# Reshaping a minibinder against a fibronectin type III domain protein

The target was a fibronectin type III domain protein from Paenibacillus prosopidis.

Target sequence: MRWLAIVDSGVGQRPGKEVVQLYVAPQNSSIIRPIRELKDFAKFHLKVGETNQVIFRLSSRAYAYFNITTKDFIVETGTYEIQIGRSSRYIVLTEKAEVIGKKY

Starting binder: MSEKNKKRLAVFEKLKDKYFSSDQVDNLIKFAEQIDDDDEEALEDVLDVHRDNFKYNLSQVKGKPLSDEEIDKWLEEEIKKL

The predicted pose of the binder on its target:
């Protein structure tokens, strides 16, 4: 599954490095899971007024939890939020993903 | 990278496949490898996210919710073993 983000430097900002982060947040898990997990990121340089498009590619494994007792990866069927931002506390884009569960 | 954050990263790497999936730790290591001193705040934020992830993973193993204080104490002990 592919996710597109557009990142800009903003008006009045100087050129610099940007680190864009992608988190997956399960919305209706049947188990205790992390609120969000970092699944991808991209670092790039932007000039003042520049924009860049970032494409994140996620496999179904990105939605899996790891049962540390049984050593199995499991994807629960459900709704997941894709959160893209500059930090876990500065999310600029959210999208919903409907995922079909499976075992790996 | 500060010594504090180096030790935090080392603990999570040690916990790979015990309390984290390989993917969780590999993503953290890749992130840490691509940042520099100007990005230290971003690394601290990602480390804090992984600390919260660890809390939930350990809670799953223990079968009960764990407090922030319990997790911080546990991680401090792991740092001492480095």
């Amino acid at each position: 599954m592919r996710w597109l983000a557009i990142v800009d430097s903003g008006v009045g900002q100087r050129p610099g490095k940007e680190v864009v982060q992608l988190y997956v947040a399960p919305q209706n898990s049947s188990i205790i899971r992390p609120i969000r997990e970092l699944k991808d990121f991209a670092k790039f340089h932007l000039k003042v007024g520049e924009t860049n498009q970032v494409i994140f590619r996620l496999s179904s494994r990105a939605y899996a939890y790891f049962n540390i007792t049984t050593k199995d990866f499991i994807v629960e069927t459900g709704t997941y939020e894709i959160q893209i931002g500059r930090s876990s506390r500065y999310i600029v884009l959210t999208e919903k993903a409907e995922v079909i569960g499976k075992k790996y | 990278m500060s010594e504090k954050n180096k030790k935090r990263l080392a603990v999570f790497e040690k916990l790979k496949d015990k309390y984290f999936s390989s993917d969780q730790v590999d993503n953290l290591i890749k992130f840490a490898e691509q940042i520099d001193d100007d990005d230290e705040e971003a690394l601290e934020d990602v480390l804090d996210v992984h600390r919260d992830n660890f809390k939930y993973n350990l809670s799953q193993v223990k079968g009960k919710p764990l407090s922030d204080e319990e997790i911080d104490k546990w991680l401090e002990e792991e740092i001492k073993k480095l």

All structures and outcomes here were computed, and none was confirmed by experiment.

## 1. Positions 34, 45 and 53

The first variant changed the binder's glutamine 34 to glutamate, aspartate 45 to glutamine and asparagine 53 to glycine. Gln34 had touched target Phe41 and Lys43, and Asp45 had bonded to target Ser88 and Arg89. Asn53 had rested on target Pro34 and hydrogen-bonded to the backbone of Arg36.

Following these replacements, the binder was predicted to hold about as tightly as the starting design, which remained the incumbent. Glu34 kept the old contacts, Gln45 traded its bonds for contact with target Tyr90, and Gly53 only grazed Pro34. The lost bonds were apparently dispensable or offset elsewhere.

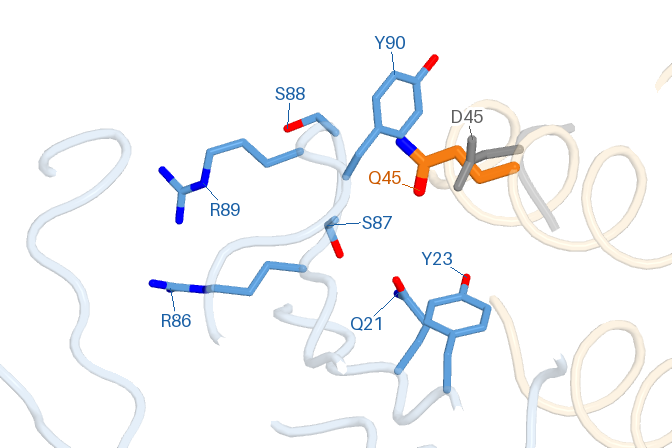
Aspartate 45 to glutamine near target Ser88, Arg89 and Tyr90, with the old side chain gray, the new one orange and target residues blue. The close-ups each come from a single predicted structure, whose polar contacts are dashed; the text goes by what most predictions agree on, which may be fewer bonds.

## 2. Positions 34 and 39

Glutamine 34 went to lysine in the second helix, and aspartate 39 to glutamate in the following loop. Gln34 had lain against target Phe41, while Asp39 had formed a salt bridge with target Lys43.

The model indicated a stronger interface, and this variant became the incumbent. Lys34 made the same contacts as glutamine, while Glu39 paired with target Lys17 as well as Lys43. Glutamate's longer reach may have suited these lysines, though neither replacement was tested alone.

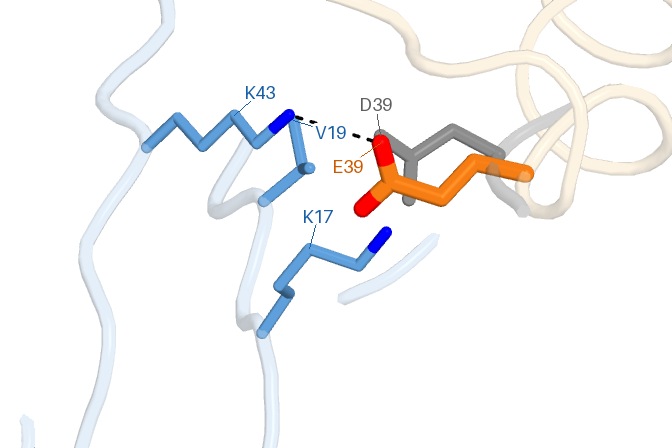
Aspartate 39 to glutamate, with target Lys17, Val19 and Lys43.

## 3. Position 27

Next came asparagine 27 to leucine, in the second helix. Asn27 had hydrogen-bonded to the backbone of target Leu38.

The change seemed to help in the prediction and was carried forward. Leu27 nestled against target Leu38, Lys39 and Phe41, while binder Phe31 lost touch with Leu38. Covering this largely nonpolar patch was probably worth more than a hydrogen bond that water could also supply.

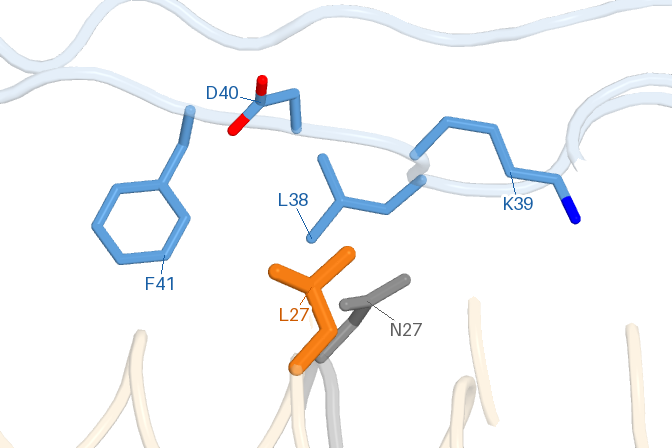
Asparagine 27 to leucine, with target Leu38, Lys39 and Phe41.

## 4. Positions 30, 31 and 56

This variant changed lysine 30 to alanine, phenylalanine 31 to serine and tyrosine 56 to histidine. Lys30 had touched target Phe41, and Phe31 had covered target Val19, Gln21 and Phe41. Tyr56 had lain along the target loop from Ile32 to Ile35.

So altered, the binder was predicted to bind far less readily than the incumbent. It could not be placed reliably, leaving no new contacts to interpret. Losing large aromatic surfaces is a plausible cause, but no single replacement can be blamed.

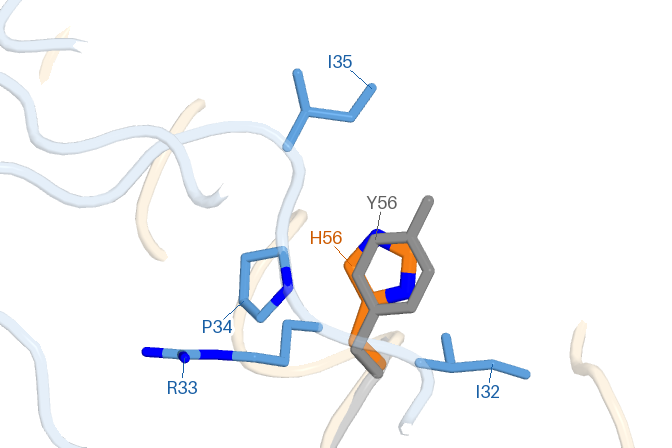
Tyrosine 56 to histidine, with target Ile32, Arg33, Pro34 and Ile35.

## 5. Position 49

In the third helix, valine 49 went to lysine. Val49 had sat against target Tyr23.

Predicted affinity stood far below the incumbent's. Lys49 still touched Tyr23, but binder Asp45 lost its hydrogen bond to the backbone of target Ser88. Since variant 1 tolerated losing that bond, the likelier problem was a long, charged side chain in a spot suited to a compact, nonpolar one.

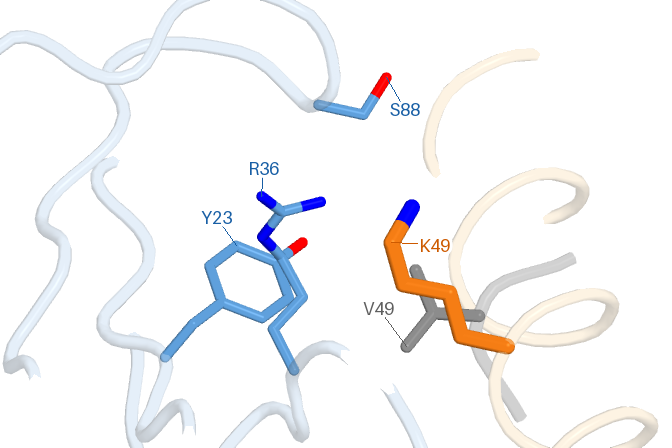
Valine 49 to lysine, with target Tyr23, Arg36 and Ser88.

## 6. Positions 30, 38 and 56

The replacements were lysine 30 to glycine, aspartate 38 to glutamate and tyrosine 56 to glutamine. The old residues had respectively touched target Phe41, paired with target Lys17 and covered the target's Ile32 loop.

Following these changes, the binder was expected to hold less tightly than the incumbent. Gly30 and Glu38 only brushed their former partners, and Gln56 retained just Ile32. Any of these losses could have mattered, as could glycine's tendency to destabilize helices.

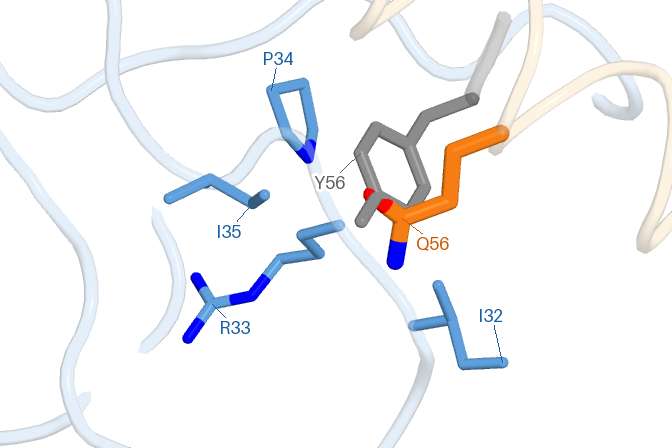
Tyrosine 56 to glutamine, beside target Ile32 through Ile35.

## 7. Position 18

Lysine 18 went to glutamate in a binder loop. Lys18 had made only glancing contact with target Ile68 and Lys71.

The modelled interface was about as strong as before, and the incumbent stayed. Glu18 was similarly peripheral, which probably explains why reversing the charge mattered so little.

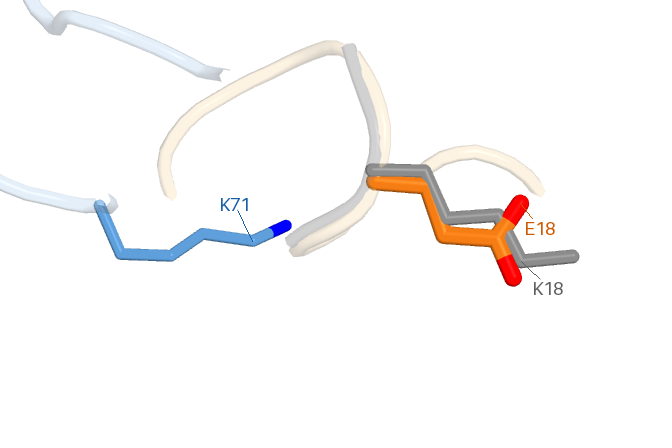
Lysine 18 to glutamate, with target Lys71.

## 8. Position 56

Here the third helix's tyrosine 56 went to tryptophan. Tyr56 had spanned target Ile32, Arg33, Pro34 and Ile35.

The replacement seemed to do little to predicted binding and was not kept. Trp56 covered the same residues, suggesting that either broad aromatic side chain suited this loop and extra size added nothing.

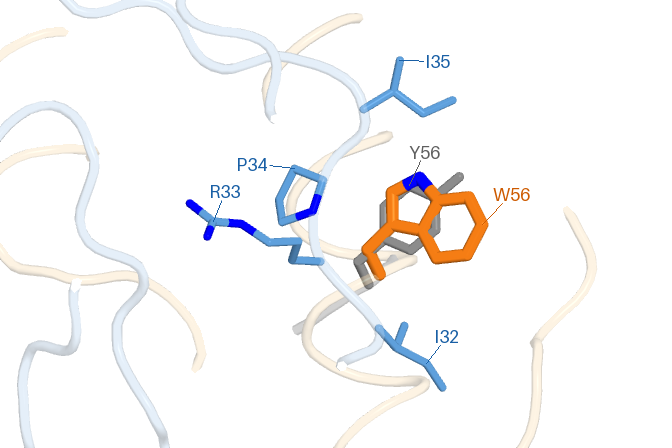
Tyrosine 56 to tryptophan, beside target Ile32 through Ile35.

## 9. Positions 27, 49 and 61

This variant changed leucine 27 to aspartate, valine 49 to glutamate and valine 61 to isoleucine. Leu27 had covered the target's Leu38 patch, while Val49 and Val61 had met target Tyr23 and Ile68, respectively.

With these in place, the binder was predicted to bind far less readily than the incumbent. Asp27 scarcely reached its patch, Glu49 touched target Tyr23 and Arg36, and Ile61 stayed on Ile68. Binder Asp45 and Asn53 lost hydrogen bonds to the target backbone. Putting charges at nonpolar contacts was probably costly, consistent with variant 5.

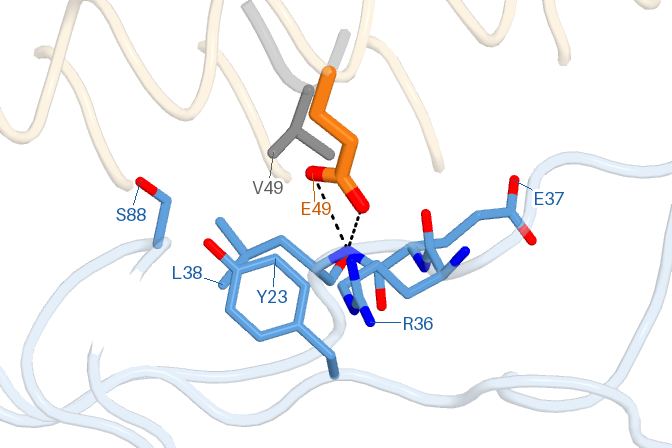
Valine 49 to glutamate, with target Tyr23, Arg36 and Ser88.

## 10. Positions 17 and 23

Aspartate 17 went to glycine and aspartate 23 to glutamate. Asp17, in a loop, had hydrogen-bonded through its backbone to target Lys71. Asp23, in the second helix, had formed a salt bridge with target Arg61.

Computed affinity fell below the incumbent's. Glu23 kept the bridge, while Gly17 had no lasting target contact. Glycine may have loosened the loop, although its effect was not isolated.

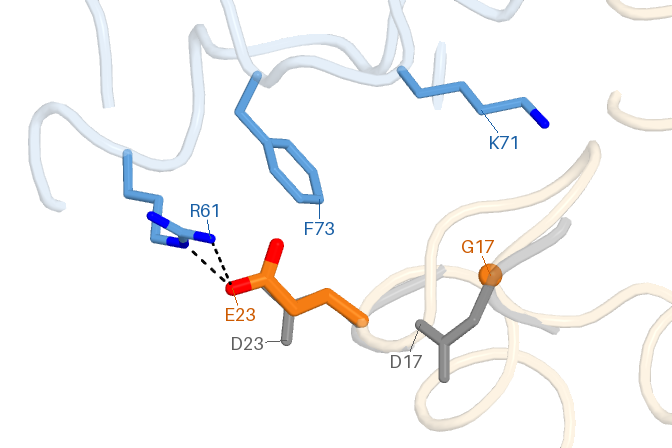
Aspartate 23 to glutamate and aspartate 17 to glycine, with target Arg61, Lys71 and Phe73.

## 11. Positions 34 and 53

The next pair was lysine 34 to tyrosine and asparagine 53 to isoleucine. Lys34 had contacted target Phe41 and Lys43, while Asn53 had met target Pro34 and the Arg36 backbone.

Following these replacements, the binder was predicted to hold less tightly than the incumbent. Tyr34 preserved the old contacts. Ile53 touched target Pro34 and Glu37 without bonding to Arg36, and binder Tyr56 slipped off target Ile35. Glycine had also removed that bond in variant 1 without a net penalty, so added bulk at either position may be the better explanation.

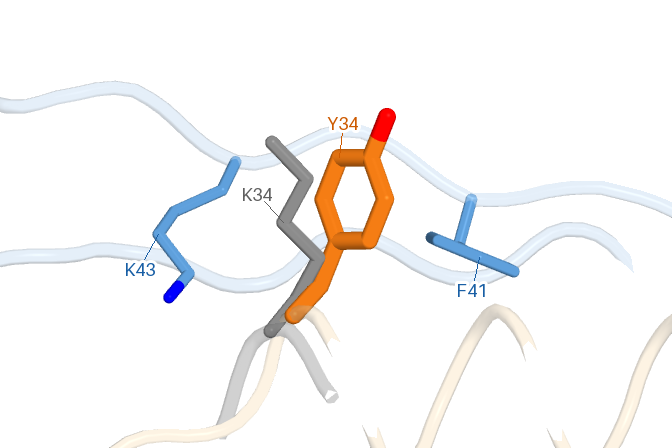
Lysine 34 to tyrosine, with target Phe41 and Lys43.

## 12. Position 34

This time lysine 34 went to alanine alone. Lys34 had leaned on target Phe41 and hydrogen-bonded through its own backbone to target Lys43.

The model left the interface's strength about unchanged, so the incumbent remained. Ala34 preserved those contacts, though binder Asp45 lost its salt bridge to target Arg89. The lysine side chain thus appeared unnecessary, pointing toward Glu39 as the likelier contributor in variant 2.

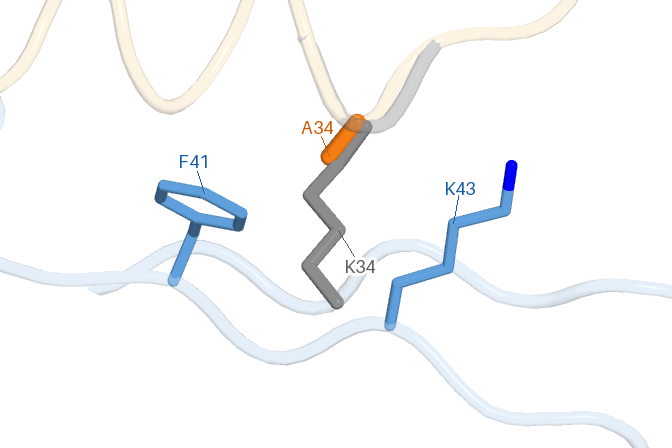
Lysine 34 to alanine, with target Phe41 and Lys43.

## 13. Positions 23, 50 and 57

This variant changed aspartate 23 to glutamate and, in the third helix, histidine 50 to tyrosine and asparagine 57 to isoleucine. Asp23 had paired with target Arg61, His50 had rested on target Leu38, and Asn57 had skimmed target Pro34 and Ile68.

The combination seemed to help predicted binding and became the incumbent. Glu23 and Tyr50 kept the same partners, and Ile57 settled onto Pro34. Binder Gln24 gained hydrogen bonds to target Lys39 and the Leu38 backbone. Both those bonds and better nonpolar coverage may have contributed, but the credit cannot be divided.

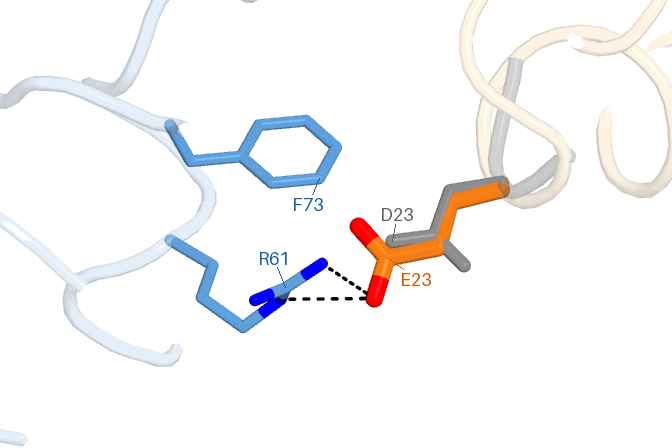
Aspartate 23 to glutamate, with target Arg61 and Phe73.

## 14. Positions 30, 38 and 46

Lysine 30 went to leucine, aspartate 38 to tyrosine and valine 46 to asparagine. Lys30 had touched target Phe41, and Asp38 had paired with target Lys17. Val46, in the third helix, had lightly contacted target Gln21, Tyr23 and Leu38.

The resulting binder was predicted to bind far less readily than the incumbent. It shifted on the target, bringing Leu30 to target Phe66 and Asn46 to target Tyr104, which Tyr38 grazed. Binder Glu23, Phe31 and Glu39 also lost contacts. Removing an acid near Lys17 or making position 46 polar could have unsettled the original placement.

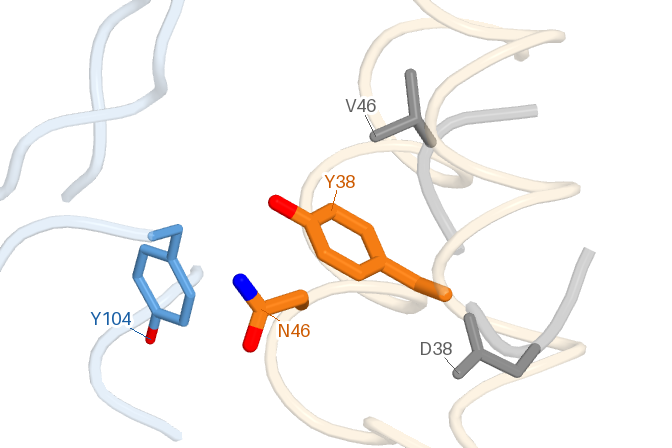
Valine 46 to asparagine and aspartate 38 to tyrosine near target Tyr104, with the old binder laid onto the new pose.

## 15. Positions 36, 48 and 57

The replacements were aspartate 36 to glutamate, aspartate 48 to phenylalanine and isoleucine 57 to leucine. Asp36 had formed salt bridges with target Lys17 and Lys43, and Asp48 with target Arg89. Ile57 had touched target Pro34.

Predicted affinity stood about level with that of the incumbent, which was retained. Glu36 and Leu57 preserved their predecessors' chemistry and contacts, while Phe48 found no stable partner. The Asp48 bridge therefore looked expendable.

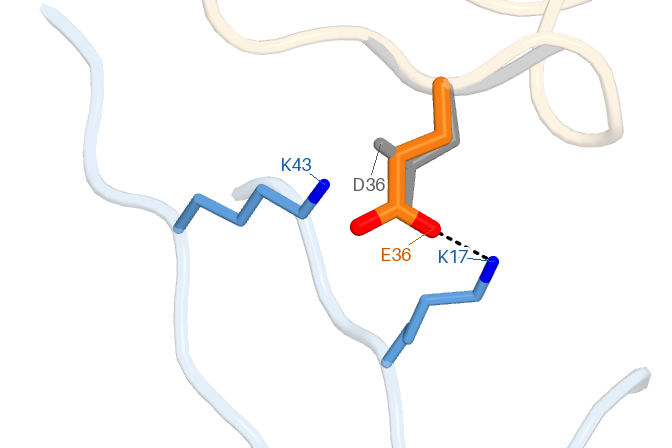
Aspartate 36 to glutamate, with target Lys17 and Lys43.

## 16. Positions 27 and 39

This variant returned leucine 27 to asparagine and glutamate 39 to aspartate. Leu27 had covered target Leu38, Lys39 and Phe41, while Glu39 had touched target Lys17 and paired with Lys43.

Following these reversions, the binder was expected to hold less tightly than the incumbent. Asn27 regained its bond to the Leu38 backbone but gave up the nonpolar contacts. Asp39 kept Lys43 and met target Val19 but left Lys17, and binder Glu23 lost its bridge to target Arg61. This fit the earlier inference that nonpolar coverage and a longer acid were useful here.

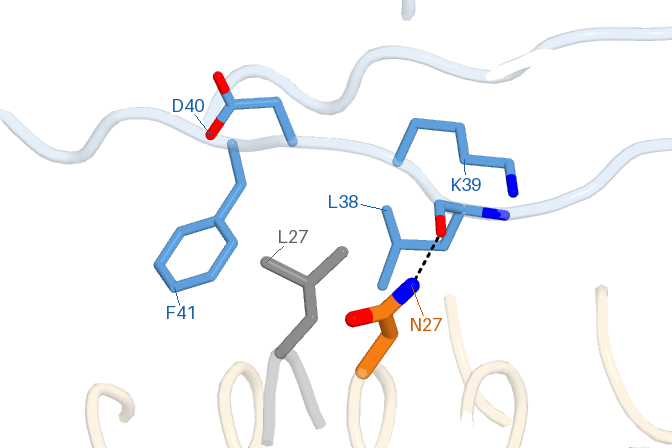
Leucine 27 to asparagine, with target Leu38, Lys39 and Phe41.

## What this target wants from a binder

The best design was variant 13, predicted to bind far better than the start. It carried the replacements Glu23, Leu27, Lys34, Glu39, Tyr50 and Ile57.

Final binder: MSEKNKKRLAVFEKLKDKYFSSEQVDLLIKFAEKIDDDEEEALEDVLDVYRDNFKYILSQVKGKPLSDEEIDKWLEEEIKKL

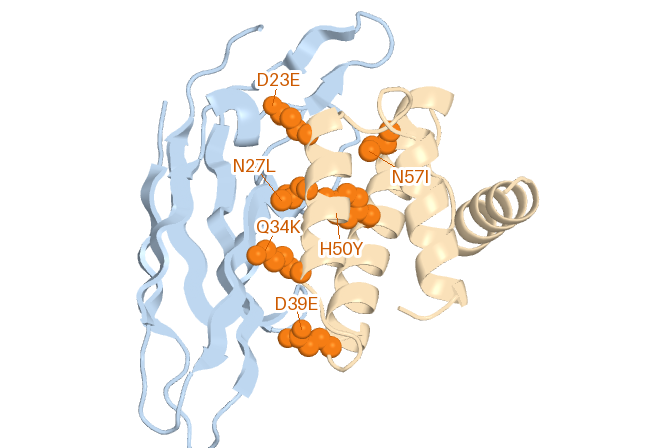
The final complex, with the target pale blue, the binder pale orange and side chains that differ from the start as orange spheres.

The predictions most clearly favored nonpolar side chains at two binder positions: leucine at 27, over target Leu38 and Phe41, and compact valine at 49, against target Tyr23. Tyrosine and tryptophan served about equally at 56, along the target's Ile32 loop.

Combined replacements gave less direct support to binder Phe31 over target Val19 and Phe41, Tyr50 on target Leu38, and isoleucine or leucine at 57 on target Pro34. They also favored acids at binder positions 36, 38 and 39, facing target Lys17 and Lys43, with glutamate preferred at 39. An acid at 23 complemented target Arg61.

Binder positions 18, 34 and 48 tolerated some change. The predictions argued against charge at 49 and polar residues at 27. More tentatively, they disfavored smaller polar replacements at 31 and 56, glycine at 17 or 30, asparagine at 46 and a bulky branched side chain at 53.